Interviewer: How can a binder cover a helical surface where leucines and valines lie among glutamates? The target is the exodeoxyribonuclease 7 small subunit from Bacillota.

Target sequence: MEFETMTFEKAVAELEKVVAKLEKGNLSLEQSLTLYEKGTKLSAVCHQRLETAKLKLEEISSDQPE

Starting 82-residue minibinder: SSSSEAALASLYSRMSEALRSGDVEKSAEVYDEIVRFYERELRDAIARGASEEELRKISRSMSLHIRLIRAAARRVARAEAQ

Predicted complex (target, then binder):
């Protein structure tokens, strides 16, 4: 899946699934670590989308009075 | 900016390495750093007057990331106990 094009809402939903699966506690150690690492990529997407939204809001809120 | 993304990426990498090596003390150290990263993000967002929606999204992202780490750490701890 291309994480670069994933929306914040989609990334959150996918991360919730990963977290729930890990929390069940029925995976092998290697499966759990691999799934954890997938989760960190999803978490990075969540953060990136929030950072992008922050920059857009700052742009709008800094209207140029003249 | 990219500095926040770089800091978080570094924390992800360090946590993954600690978990894979079964280094419980290191994983606890990195966990604390990740919590502090998100606490700083929330504090900064509040200081700049972020909307309730933005604050909820940051809090949700923090919560999910913390749960992710905790679940993985529990599994590693279980393996180390064997």
């Amino acid at each position: 899946m291309e994480f670069e094009t994933m929306t914040f809402e989609k990334a959150v939903a996918e991360l919730e699934k990963v977290v729930a699966k890990l929390e069940k506690g029925n995976l092998s150690l290697e499966q759990s670590l691999t799934l954890y690492e997938k989760g960190t990529k999803l978490s990075a997407v969540c953060h990136q989308r929030l950072e992008t939204a922050k920059l857009k809001l700052e742009e709008i809120s800094s209207d140029q009075p003249e | 900016s990219s500095s926040s993304e770089a800091a978080l990426a570094s924390l992800y990498s360090r946590m993954s390495e600690a978990l894979r090596s079964g280094d419980v003390e290191k994983s606890a150290e990195v966990y604390d750093e990740i919590v502090r990263f998100y606490e700083r993000e929330l504090r900064d967002a509040i200081a700049r007057g972020a909307s309730e929606e933005e604050l909820r999204k940051i809090s949700r992202s923090m919560s999910l990331h913390i749960r992710l780490i905790r679940a993985a750490a529990r599994r590693v701890a279980r393996a180390e106990a064997q």

Designer: It has to bury nonpolar groups while leaving charges paired or in water. All structures and binding effects here are inferred by computation, not observed. Each round edits the binder template, the best design so far.

Interviewer: Round one makes Ser1Gln and Glu54Asp. The backbone of Ser1, in a loop, hydrogen-bonds to target Glu51; Glu54, in helix 3, grazes target Lys54 and Leu57.

Designer: The modelled interface deteriorates, so the template stays. Neither replacement holds a steady contact, and binder Ser4 bonds to Glu51 instead. Either edit could be responsible.

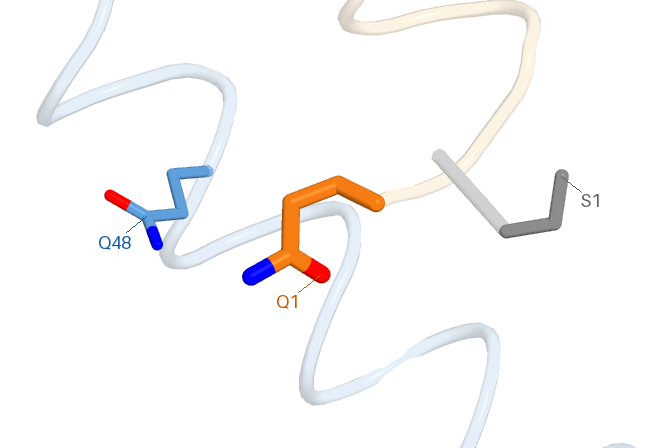
Ser1Gln near target Gln48, old binder overlaid on the new pose, with the old side chain gray, the new orange and the target blue. Only one of the repeated predictions is pictured each time, with dashes for its possible hydrogen bonds; a bond that most other predictions lack is treated as absent in the text.

Interviewer: What about Ile69Tyr and Arg75Tyr, in helix 3? Ile69 brushes target Tyr36; Arg75 bonds to the target's Leu27 backbone and touches Leu29 and Ser32.

Designer: They are predicted to be neutral and are dropped. Tyr75 bonds to the target backbone at Leu22 and Gly25 through Leu27, but binder Ser1 and Tyr12 lose bonds, perhaps cancelling the gain.

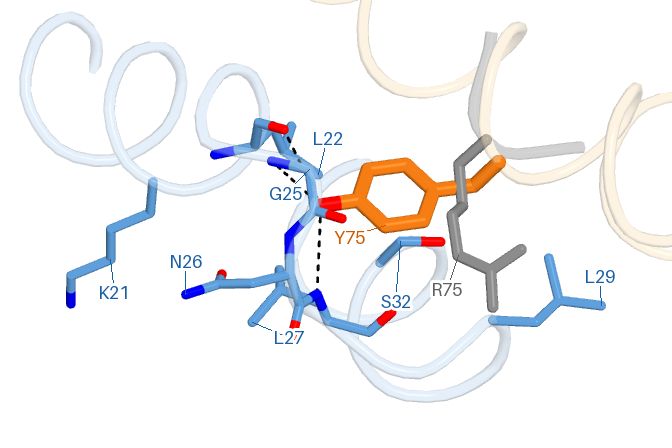
Arg75Tyr beside target Leu22, Gly25, Asn26 and Leu27.

Interviewer: And Leu64Gln alone? Leu64, in helix 3, rests against target Leu15 and Glu16.

Designer: It is predicted to be strongly deleterious, with no reliable binding arrangement. A long polar side chain probably suits that partly nonpolar spot poorly.

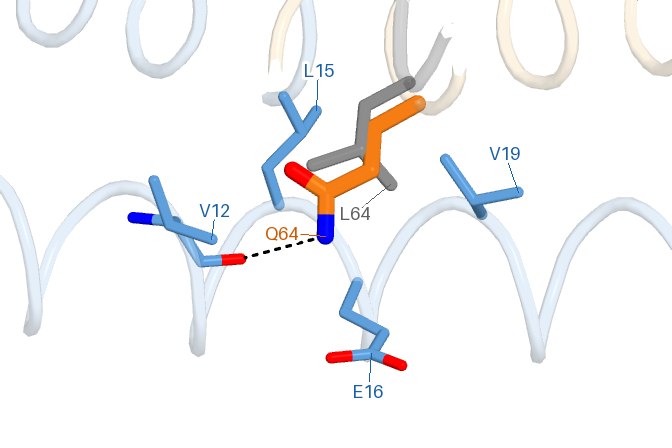
Leu64Gln with target Val12, Leu15, Glu16 and Val19.

Interviewer: In helix 1, Glu5Ile comes with Ala7Arg. Glu5 skims target His47 and Gln48; Ala7 has no steady partner.

Designer: The modelled interface improves, and both enter the template. Ile5 lies against target His47, Gln48 and Glu51, while Arg7 makes no lasting contact. Replacing an acid near Glu51 with a nonpolar group plausibly helps, though neither edit is isolated.

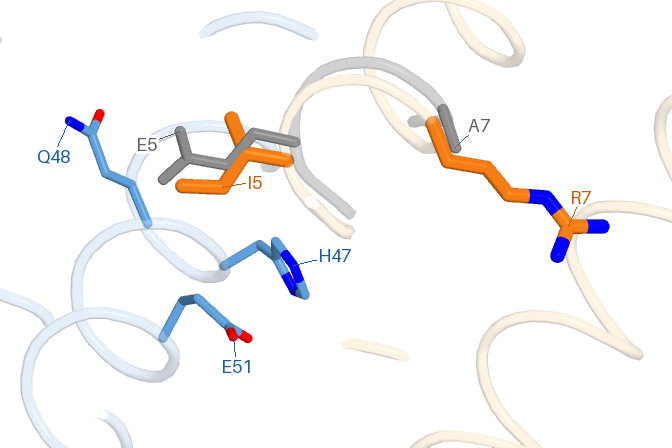
Glu5Ile and Ala7Arg, with target His47, Gln48 and Glu51.

Interviewer: Next come Arg48Tyr, Leu64Ser and Arg74Asn. Arg48, in helix 2, meets the like-charged target Lys54; Leu64 covers target Leu15 and Glu16; Arg74 lacks a partner.

Designer: The prediction is neutral, so the template stands. Tyr48 reaches target Lys54, Leu57 and Glu58, and Ser64 still touches Leu15. Small serine may be tolerable, or the tyrosine may offset its cost.

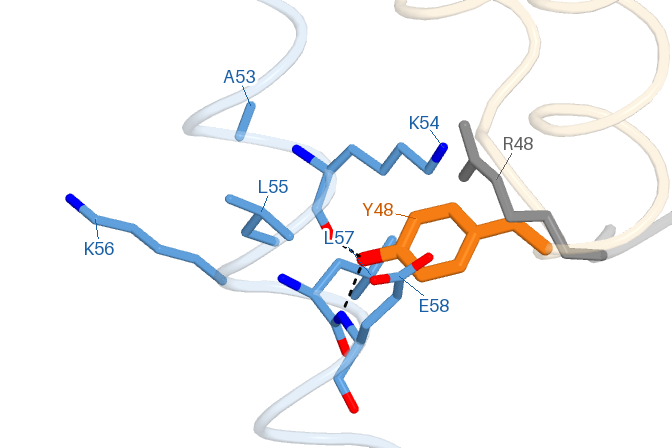
Arg48Tyr beside target Lys54, Leu57 and Glu58.

Interviewer: Phe37Glu and Ala71Gly? Phe37, in helix 2, leans on target His47; Ala71, in helix 3, on target Leu22 and Glu23.

Designer: The modelled interface is about as good, and neither is kept. Both positions lose contact, but binder Glu41 bonds to His47 and binder His65 to target Ser43, possibly compensating.

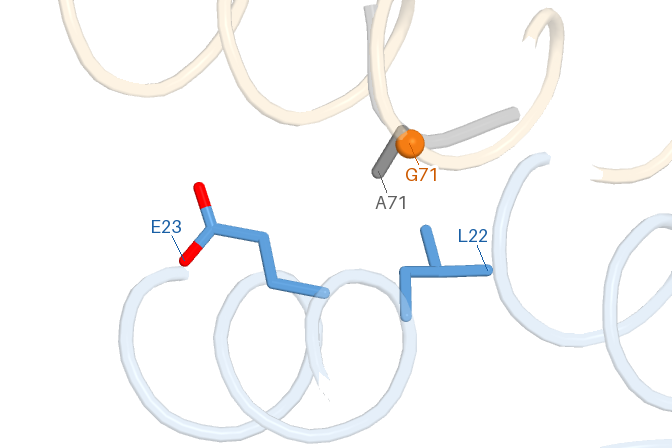
Ala71Gly with target Leu22 and Glu23.

Interviewer: Then Leu64Val with Ala72Lys? Leu64 meets target Leu15 and Glu16, and Ala72, also in helix 3, meets target Tyr36.

Designer: The modelled interface deteriorates sharply, leaving no credible complex. Valine favors helices less than leucine, and lysine may bury a charge; either could contribute.

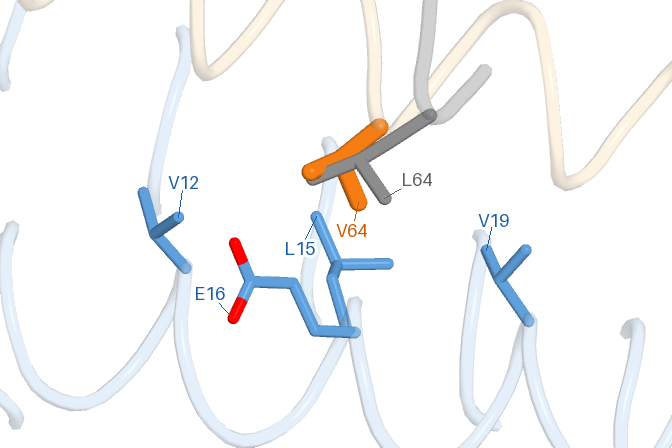
Leu64Val with target Leu15, Glu16 and Val19.

Interviewer: What of Ala72Ile alone, at that Tyr36 contact?

Designer: It is predicted to be neutral and is not adopted. Ile72 adds target Ser32 and Leu33, but binder Leu68, Arg75 and Arg78 lose contacts, suggesting an even trade.

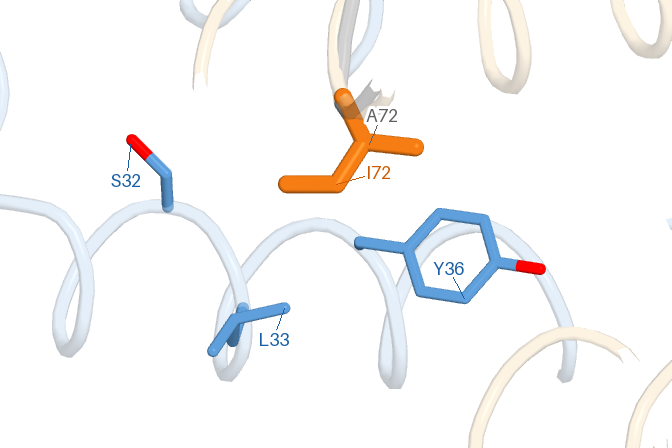
Ala72Ile against target Ser32, Leu33 and Tyr36.

Interviewer: Now Tyr12Lys, Arg20Lys and Leu64Phe. In helix 1, Tyr12 covers target Thr40, Ser43 and Ala44, while Arg20 touches target Leu33 and salt-bridges to Glu30 and Glu37. Leu64 adjoins target Leu15 and Glu16.

Designer: The set is predicted to be strongly deleterious, with no dependable placement. Phenylalanine may crowd its site, or Lys12 may bury a charge.

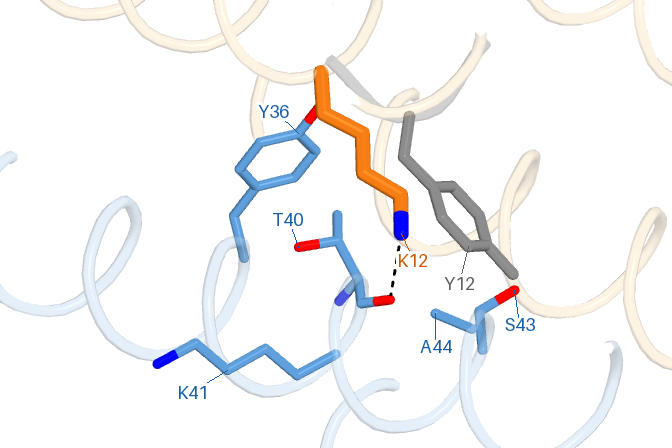
Tyr12Lys near target Thr40, Ser43 and Ala44.

Interviewer: Ser16Lys and Ala79Val? Ser16, in helix 1, hydrogen-bonds to target Glu37; Ala79, in helix 3, sits against target Leu29.

Designer: The modelled interface deteriorates greatly. Lys16 forms a salt bridge with Glu37, but Val79 only grazes Leu29, and binder Tyr12 and Arg20 lose contacts. These shifts hardly explain so large a drop.

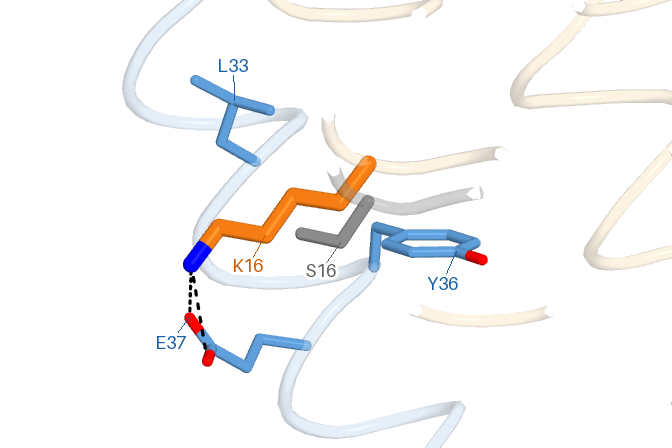
Ser16Lys with target Leu33, Tyr36 and Glu37.

Interviewer: Consider Met15Leu, Arg60Gln and Leu64Glu. Met15, in helix 1, brushes target Tyr36. Arg60, in helix 3, touches target Val12 and pairs with Glu16, which Leu64 contacts along with Leu15.

Designer: They are predicted to be severely deleterious, and the binder's position becomes uncertain. Removing a salt bridge to Glu16 while placing an acid beside it probably creates repulsion.

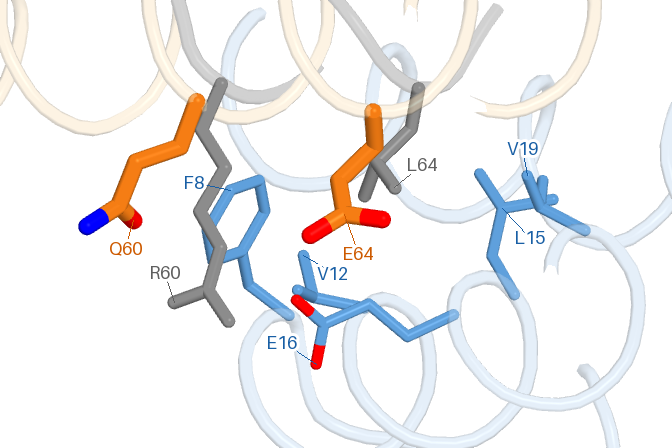
Leu64Glu and Arg60Gln overlaid on the earlier pose, near target Val12, Leu15 and Glu16.

Interviewer: Arg20Tyr replaces the arginine that touches target Leu33 and pairs with Glu30 and Glu37. What happens?

Designer: It is predicted to be beneficial and joins the template. Tyr20 lies against Leu33 and Glu37 and bonds to the Leu33 backbone. Covering that leucine may be worth more than salt bridges, which must compete with water.

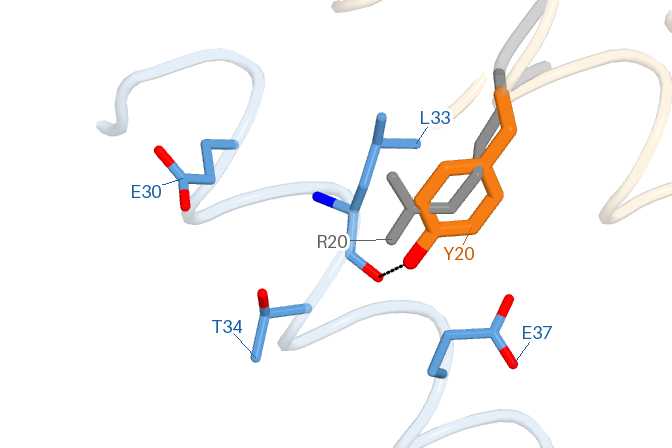
Arg20Tyr among target Glu30, Leu33, Thr34 and Glu37.

Interviewer: And Ala72Ile on this template, where alanine still touches target Tyr36?

Designer: Again the prediction is neutral, and alanine stays. Ile72 adds target Ser32 and Leu33, while binder Met15, Tyr20 and Arg75 give up contacts, probably another even exchange.

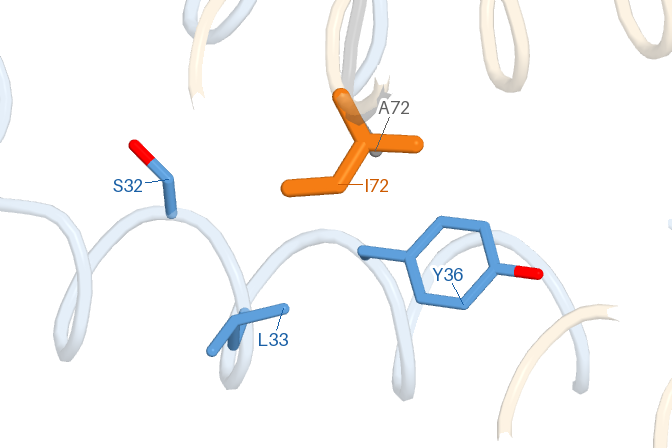
Ala72Ile with target Ser32, Leu33 and Tyr36.

Interviewer: Suppose Ala72Ile comes with Tyr12Ser and Ile66Leu. Ala72 meets target Tyr36; Tyr12 covers target Thr40 and bonds to Ser43 and Ala44; Ile66, in helix 3, has no steady contact.

Designer: The modelled interface improves, and all three are carried forward. Ile72 spans target Ser32, Leu33 and Tyr36, Ser12 only skims Tyr36 and Thr40, and Leu66 has no partner. Since Ala72Ile alone is neutral, the gain seems to need one or both companions; perhaps removing the ring lets the helices settle.

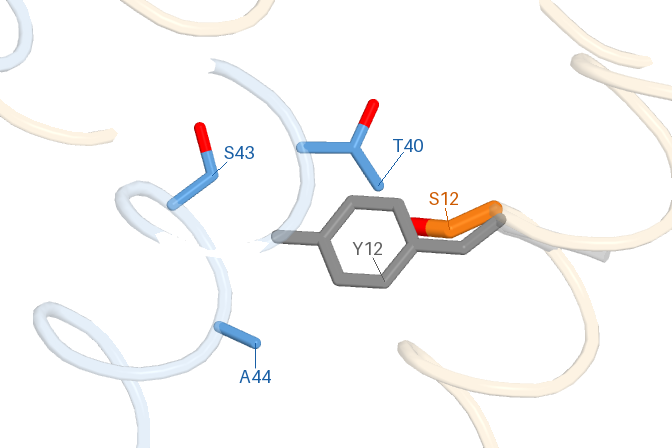
Tyr12Ser near target Thr40, Ser43 and Ala44.

Interviewer: Phe37Thr and Arg75Leu? Phe37 rests on target His47; Arg75 bonds to the target's Leu27 backbone and touches Leu29.

Designer: The pair is predicted to be deleterious. Thr37 loses His47, Leu75 makes only glancing contacts, and binder Arg78 loses its bond to target Gly25. Leucine cannot hydrogen-bond through its side chain, which may loosen the hold on that loop.

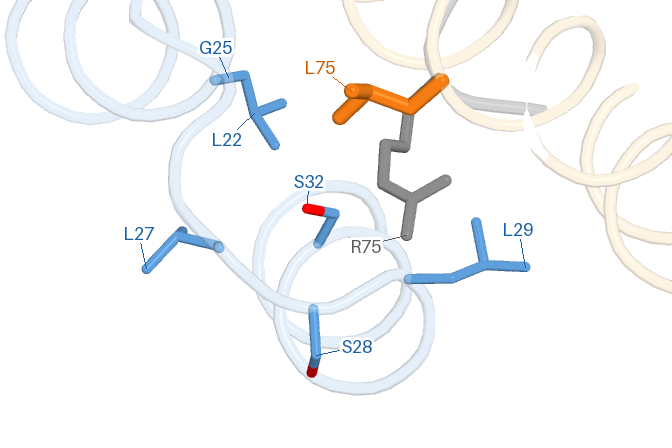
Arg75Leu beside target Gly25, Leu27 and Leu29.

Interviewer: What about Phe37Leu, Leu64Pro and Arg75Asn, replacing the residues at target His47, Leu15 and Glu16, and Leu27 and Leu29, respectively?

Designer: The modelled interface deteriorates markedly. Leu37 scarcely reaches His47, and Asn75 bonds to target Leu22 and Ser32 instead. Pro64 keeps its contacts, but proline may distort helix 3.

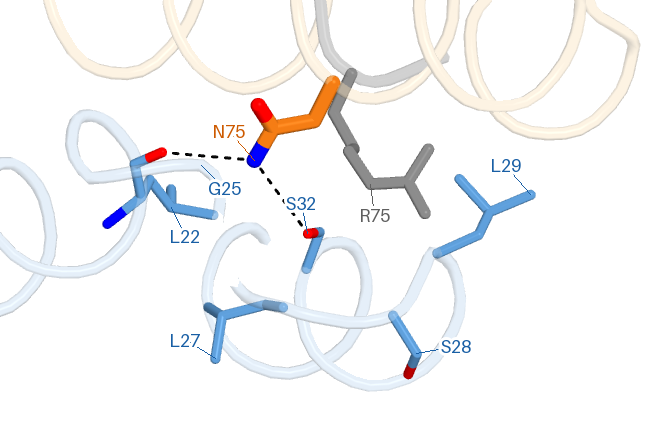
Arg75Asn with target Leu22, Leu27 and Ser32.

Interviewer: Take Ile5Asn, Leu19Lys and Arg78Asn. Ile5 touches target Gln48 and Glu51; Leu19, in helix 1, target Tyr36; and Arg78, in helix 3, bonds to the target's Gly25 backbone.

Designer: They are predicted to be highly deleterious, and no trustworthy complex emerges. Losing nonpolar packing and a long hydrogen-bond donor together is a likely cause.

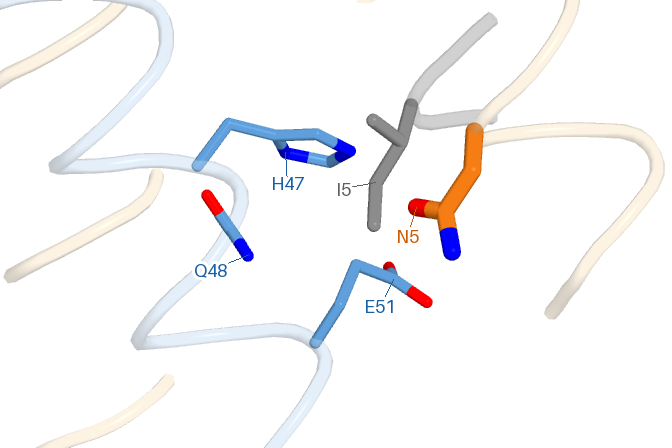
Ile5Asn overlaid on the earlier pose, near target His47, Gln48 and Glu51.

Interviewer: Glu41Lys, Ala71Asn and Ala79Ser? Glu41, in helix 2, touches target His47 near the like-charged Glu51. Ala71 meets target Leu22 and Glu23, and Ala79 target Leu29.

Designer: The modelled interface deteriorates steeply. Lys41 gains a salt bridge with Glu51, but Asn71 loses Leu22, Ser79 hardly reaches Leu29, and binder Arg78 releases target Gly25. Polar groups facing those leucines may outweigh the new pairing.

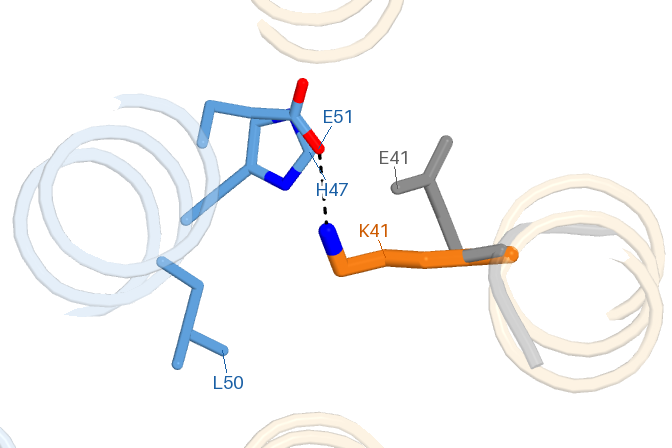
Glu41Lys with target His47, Leu50 and Glu51.

Interviewer: And Ser16Lys alone, replacing the hydrogen bond to target Glu37?

Designer: It is predicted to be neutral, so serine remains. Lys16 salt-bridges to Glu37, apparently an equal swap. That casts suspicion on Ala79Val in the earlier pair, although the template has since changed.

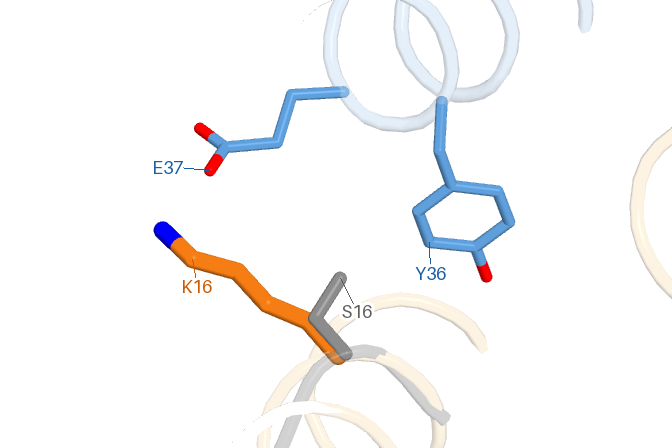
Ser16Lys with target Tyr36 and Glu37.

Interviewer: Which design comes out best?

Designer: The template carrying Glu5Ile, Ala7Arg, Tyr12Ser, Arg20Tyr, Ile66Leu and Ala72Ile. It is predicted to be far better than the start, with a confidently modelled interface.

Final sequence: SSSSIARLASLSSRMSEALYSGDVEKSAEVYDEIVRFYERELRDAIARGASEEELRKISRSMSLHLRLIRAIARRVARAEAQ

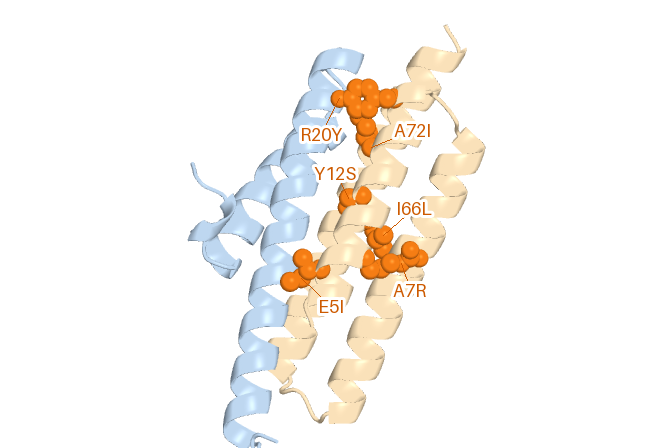
The final complex, target pale blue and binder pale orange, with changed side chains as orange spheres.

Interviewer: What does this target want from a binder?

Designer: The predictions favor a nonpolar strip: binder Leu64 at target Leu15, Leu68 at Val19 and Tyr36, and Leu19, Tyr20 and Ile72 around Leu33 and Tyr36. They also favor small alanines at binder positions 71 and 79, facing target Leu22 and Leu29, and binder Ile5 by target Gln48 and Glu51. Binder position 12 can be small.

The favored design pairs binder Lys57, Arg60 and Arg67 with target Glu9, Glu16 and Glu23, and uses binder Arg75 and Arg78 to hydrogen-bond to the target's loop backbone.

The predictions argue against glutamine at binder position 64. Valine, phenylalanine, glutamate and proline there are suspect too, as are polar residues at 19, 71 and 79, though these appear only in combinations. An extra salt bridge does not by itself promise stronger predicted binding.